Shaping a minibinder for a DksA/TraR zinc finger protein

A methionine lies on a helical face of our target, its flexible, oily side chain flanked by valines, with arginines a little farther along. The target is a DksA/TraR C4-type zinc finger domain-containing protein from Pseudomonadota, and the binder has 77 residues, with two helices joined by a loop.

Target sequence: MDEIDTSKFRERLETELEELTTLSEDASENRAPVELDQQSVGRLSRMDAMQVQQMAQAVERRRRDRIQKIRRALARIDDGDYGYCHDCDEPIAPGRLEIDPAAHLCVNCA

Starting binder: SEAEREREELEEEADILKKRAKELEDRAEEAQSEFEKAGPDTPEAYKLWKEARELYRESDENAEKLVKVFRKLIYSQ

All structures and outcomes here are computed predictions, untested by experiment. Every edit is to the binder, and each variant is built on, and compared with, the best design so far, called the current lead.

We begin with W49L in the second helix, where the tryptophan rests against target I99 and D100. Introduced into this binder, W49L is a predicted improvement for binding, and it becomes the current lead. Leucine keeps the I99 contact, while binder K50 also reaches I99 and binder R53 forms a salt bridge with target D100. The smaller side chain may give its neighbors room to engage.

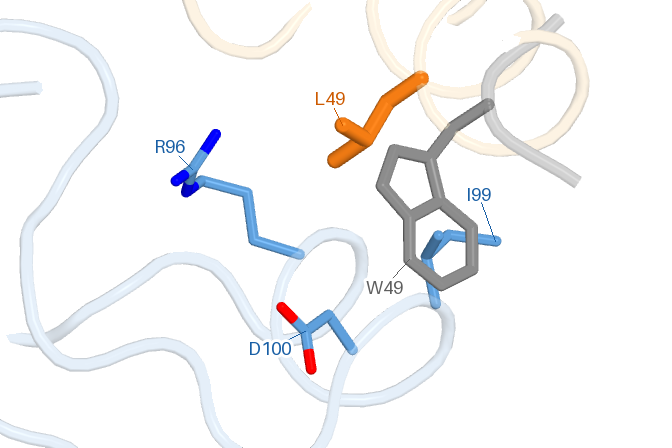
W49L near target R96, I99 and D100, with the old side chain gray, the new one orange and target residues blue. In every panel, a dashed line is a polar contact in that particular model; the text goes by what most predictions agree on, which may be fewer bonds.

Next is D60N. The aspartate touches target V59 and makes a salt bridge with R62. Against the target, D60N makes for a worse binder in the prediction and is dropped. Asparagine retains V59 but offers R62 only a hydrogen bond, and binder R53 loses its salt bridge to target D100. Since the shape hardly changes, the missing charge is the likely cause.

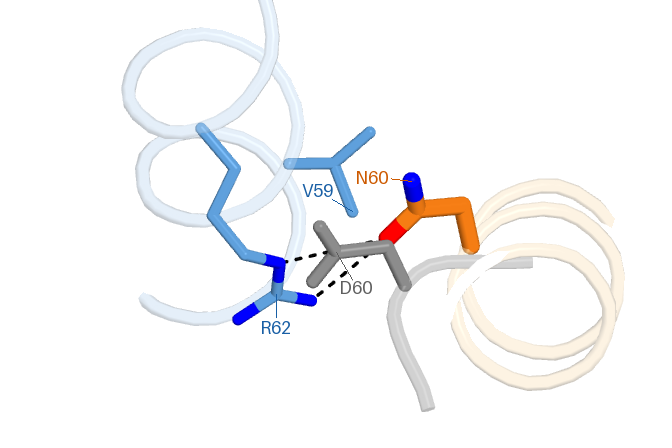
D60N beside target V59 and R62.

A63V alters an alanine that lies against target M55. Regarding the target, the A63V variant is predicted to bind better than the current lead, and replaces it. Valine spans target M55 and V59, and binder K18 now meets target Q51 and M55, although binder V67 slips away from target V52 and A56. The branched side chain probably fills a hydrophobic space that alanine leaves open.

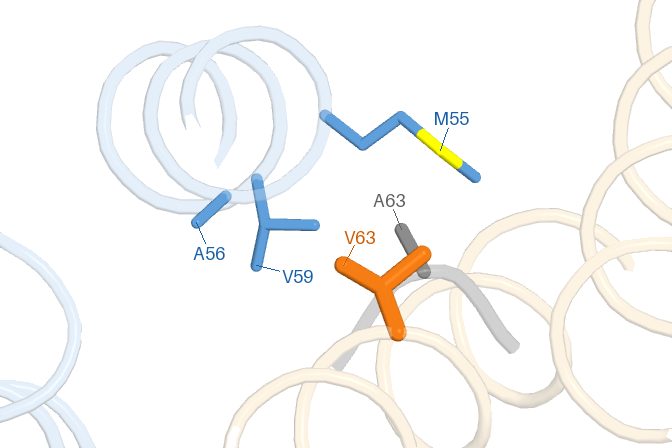
A63V with target M55, A56 and V59.

F70M replaces a ring nestled among target L44, D48, A49 and V52. Here's the takeaway for F70M: predicted binding holds steady, so phenylalanine stays. Methionine covers the same residues except D48, which suggests that this patch needs hydrophobic bulk more than an aromatic ring.

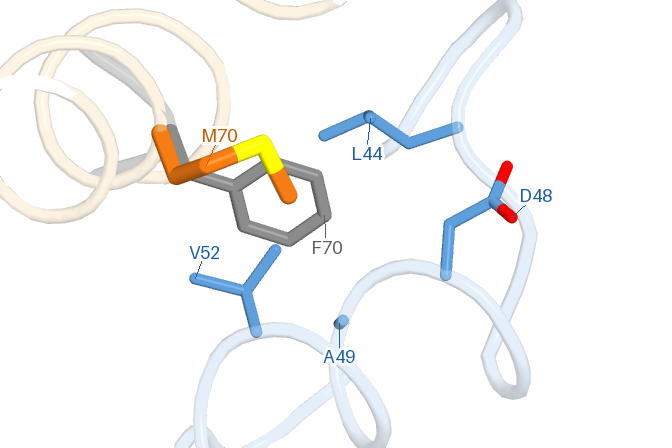
F70M among target L44, D48, A49 and V52.

V67I lengthens a side chain that touches target N30. Introduced into this binder, V67I is a neutral change for computed binding and is not kept. Isoleucine contacts target A56 in place of N30, and the exchange seems to be an even one.

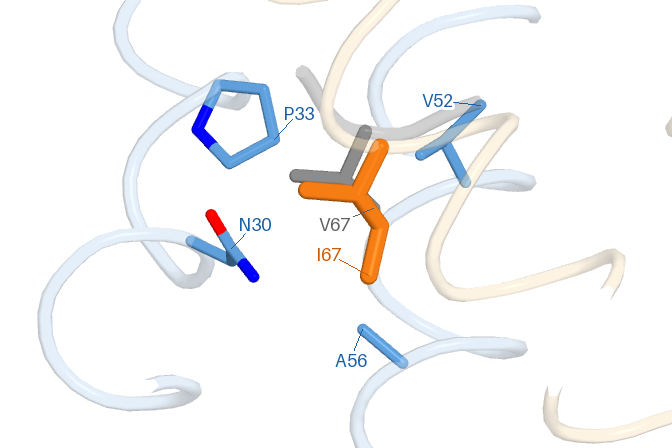
V67I near target N30, P33, V52 and A56.

The next variant pairs E64D with R71N. E64 forms a salt bridge with target R63, while R71 only grazes target E29 and N30. Against the target, the pair makes for a better predicted binder, and both edits are carried forward. The shorter aspartate keeps the salt bridge, N71 hydrogen bonds to the backbone of target R31, and binder K68 touches target N30. Shorter polar side chains may be easier to hold in place, but we cannot divide the credit.

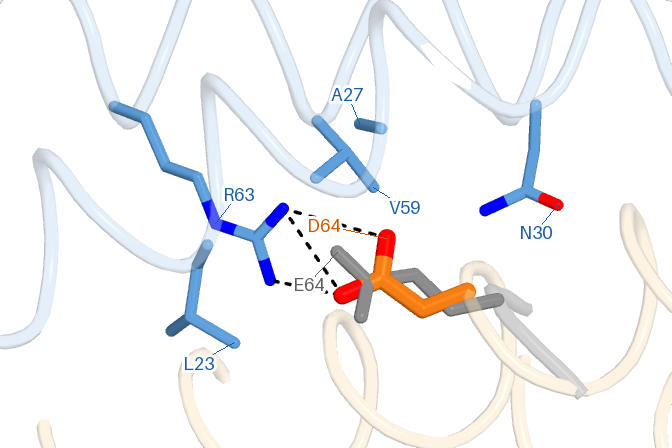
E64D with target L23, A27, N30, V59 and R63.

Now take Y56W with F70G. Y56 leans on target R62, and F70 in this lead contacts target P33, D48, A49 and V52. Regarding the target, this variant is modelled as a worse binder than the current lead and is set aside. Tryptophan still meets R62, but glycine has no lasting contact. Emptying the hydrophobic patch is the likelier cause, and glycine also tends to destabilize helices, though the tryptophan may contribute.

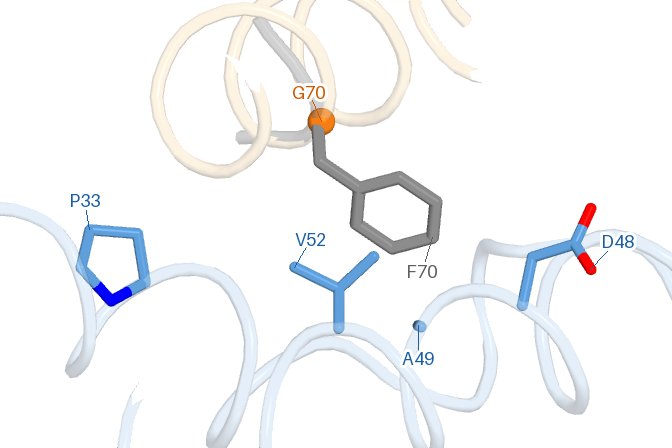
F70G facing target P33, D48, A49 and V52.

Y56F and V63A come together, altering the tyrosine on target R62 and the valine on target M55 and V59. Here's the takeaway for this pair: predicted binding deteriorates, and neither edit is kept. Phenylalanine lets go of R62, alanine reaches only M55, and binder K18 loses target Q51 and M55. This largely undoes what A63V brought, so the cost of removing the tyrosine hydroxyl remains unclear.

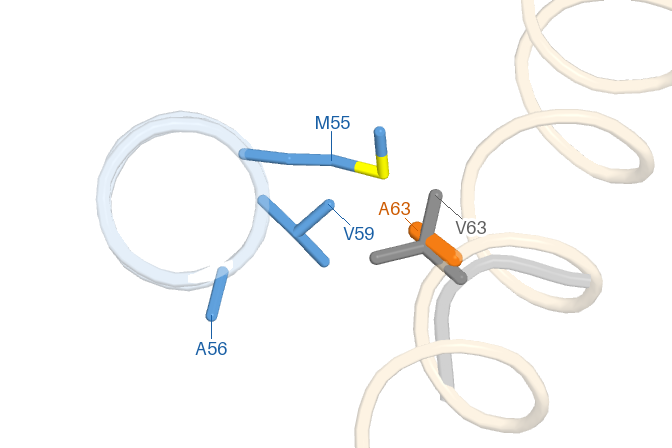
V63A with target M55, A56 and V59.

D41T and L66A change separate regions. D41, in the loop, sits against target A93 and R96, and L66 against target V52 and M55. Introduced into this binder, they are a predicted setback for binding and are discarded. Threonine merely brushes target V107, and alanine makes no consistent contact. Losing either the acid near an arginine or the leucine on a hydrophobic surface could explain the result.

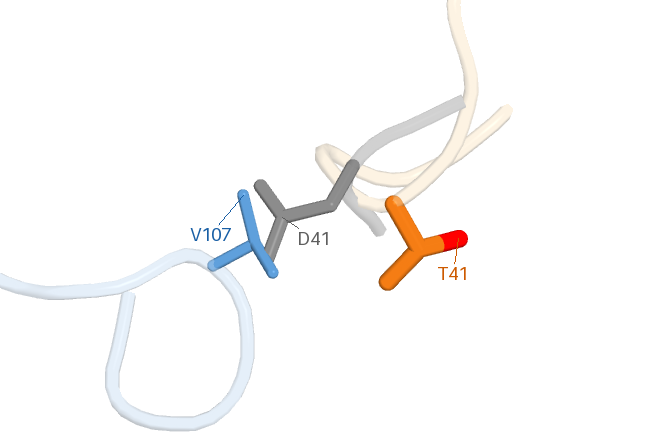
D41T near target V107, with the old binder laid onto the new pose.

In the first helix we have E8K and K18R. E8 has no stable contact with the target, whereas K18 forms a salt bridge with target D48, hydrogen bonds to Q51 and touches M55. Against the target, these edits make for an essentially unchanged binder in the prediction, so the lead stands. K8 is also out of contact, and R18 lies against Q51 and M55 without the polar bonds. Those bonds may matter less than covering this surface.

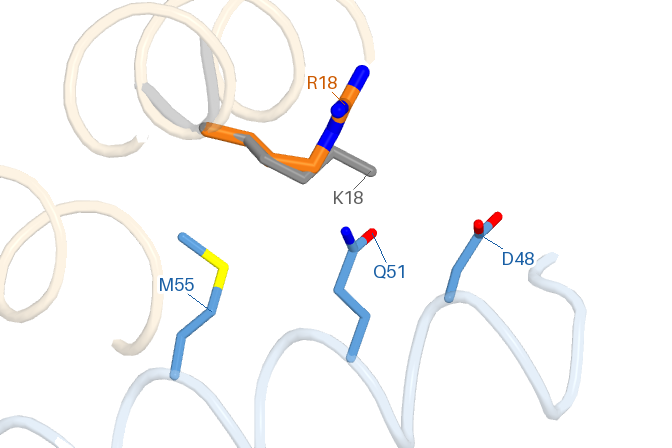
K18R beside target D48, Q51 and M55.

Y56E and D60T move an acid along the helix. Both original residues touch target R62, and D60 also forms a salt bridge with it and contacts V59. Regarding the target, this variant is expected to bind worse than the current lead and is dropped. E56 takes over the salt bridge, while T60 keeps only V59. Together with D60N, this suggests that the charge is best placed at 60, although losing the tyrosine ring may also hurt.

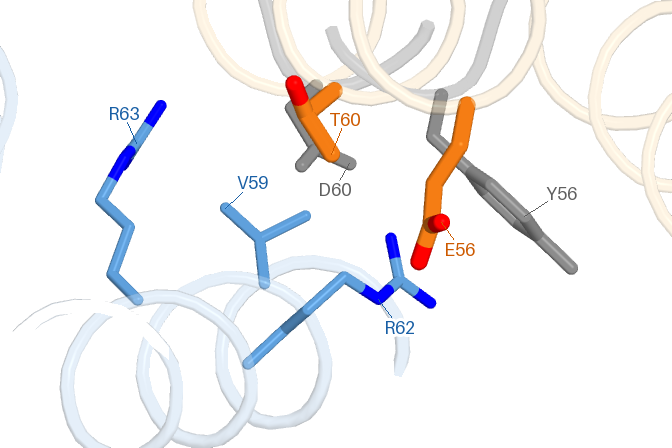
D60T and Y56E with target V59, R62 and R63.

Consider P40E with Y46L. The loop proline touches target V107, and the tyrosine lies across target G95, R96 and I99. Here's the takeaway for these edits: computed binding improves, and the variant becomes the current lead. E40 only skims R96 and V107, L46 keeps G95 and R96, and distant binder E11 gains a hydrogen bond to the backbone of target R43. The local contacts do not explain the gain, and neither edit is tested alone.

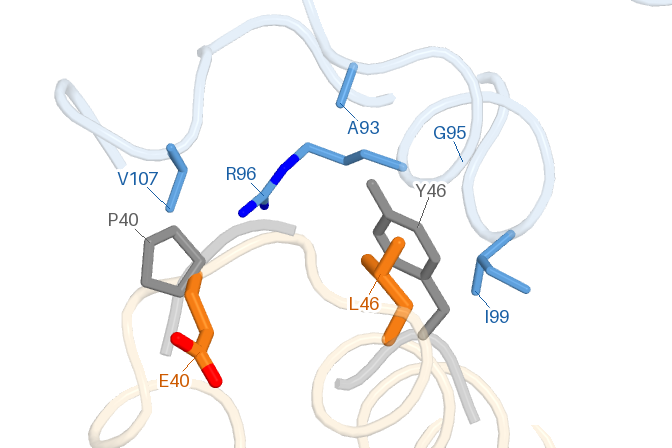
Y46L and P40E near target A93, G95, R96, I99 and V107.

D41G is combined with D64E. D41 now touches target A93, R96 and V107 and forms a salt bridge with R96, while D64 pairs with target R63. Introduced into this binder, the edits are a setback for predicted binding, and the lead stands. E64 preserves its salt bridge, but glycine retains only a faint touch on V107. Binder E11 and R53 also lose their bonds to target R43 and E16, respectively. As with D41T, suspicion falls on the lost aspartate, though again it does not change alone.

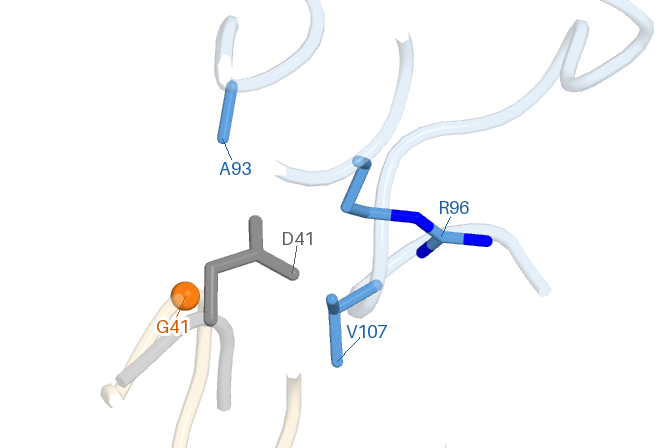
D41G with target A93, R96 and V107.

L73M alters a leucine that rests on target L44. Against the target, L73M makes for an equivalent binder as modelled, and leucine stays. Methionine holds the same contact, as we might expect from a nonpolar side chain of similar size.

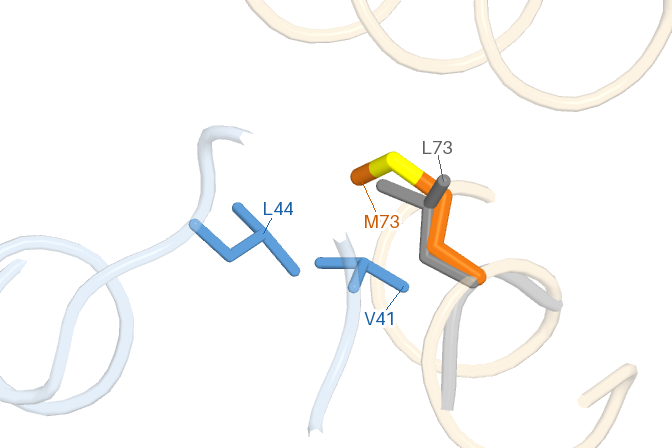
L73M near target V41 and L44.

R53Y and V63W both introduce aromatic rings. R53 forms a salt bridge with target E16, hydrogen bonds to the backbone of I99 and touches D100, despite the like charge of target R66 nearby. V63 sits on target M55 and V59. Regarding the target, this variant is predicted to bind far worse than the current lead and is rejected. Y53 gives up that network and just grazes R66. W63 keeps its partners, but binder K18, K22 and L66 all lose target M55. Lost polar bonds and crowding by tryptophan probably account for the drop, in unknown shares.

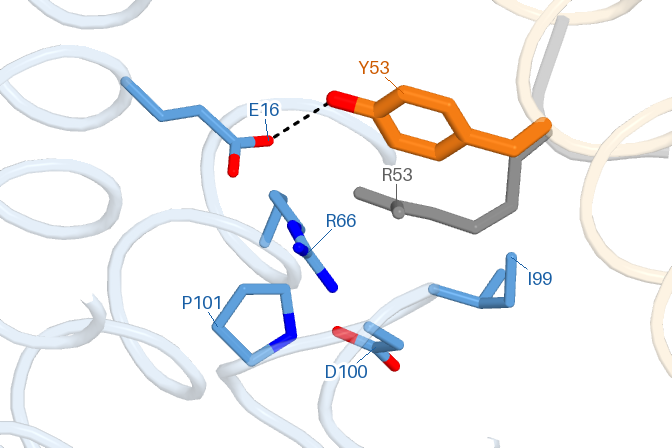
R53Y among target E16, R66, I99, D100 and P101.

E11Q removes the charge from a residue that touches target R43 and hydrogen bonds to its backbone. Here's the takeaway for E11Q: predicted binding holds steady, and glutamate stays. Glutamine leaves R43 and only lightly meets target L44, so the R43 contact appears dispensable.

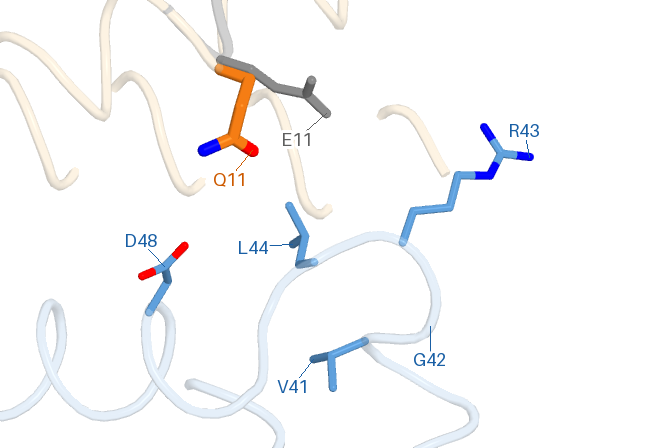
E11Q near target V41, G42, R43, L44 and D48.

The best design overall carries P40E, Y46L, W49L, A63V, E64D and R71N. It is predicted to bind far better than the start, and its interface is modelled with confidence.

Final binder: SEAEREREELEEEADILKKRAKELEDRAEEAQSEFEKAGEDTPEALKLLKEARELYRESDENVDKLVKVFNKLIYSQ

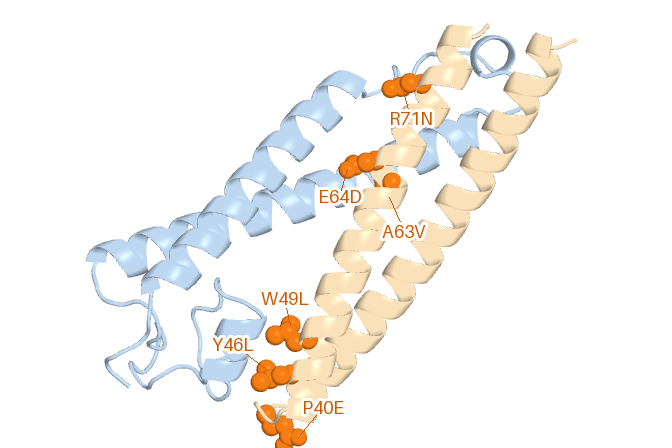
The final complex, with the target pale blue, the binder pale orange and side chains that differ from the start as orange spheres.

What does this target want? The predictions favor a hydrophobic strip on the binder's second helix: valine at 63 over target M55 and V59, leucine at 66 on V52 and M55, and phenylalanine or methionine at 70 against L44, A49 and V52. Similar nonpolar side chains are interchangeable at 67 and 73. Near target I99, they prefer leucine to tryptophan at binder position 49.

They also favor acids facing the target's arginines, most clearly binder D60 at R62. Support for binder D41 at target R96, D64 at R63, Y56 at R62 and R53 at E16 comes only from paired edits, as does support for L66 and for E40, L46 and N71. The tested changes at binder positions 8, 11 and 18 make little difference. On this evidence, avoid neutralizing position 60 or shrinking 63, and be wary of stripping the side chains at 41, 66 and 70 or putting large rings at 53 and 63.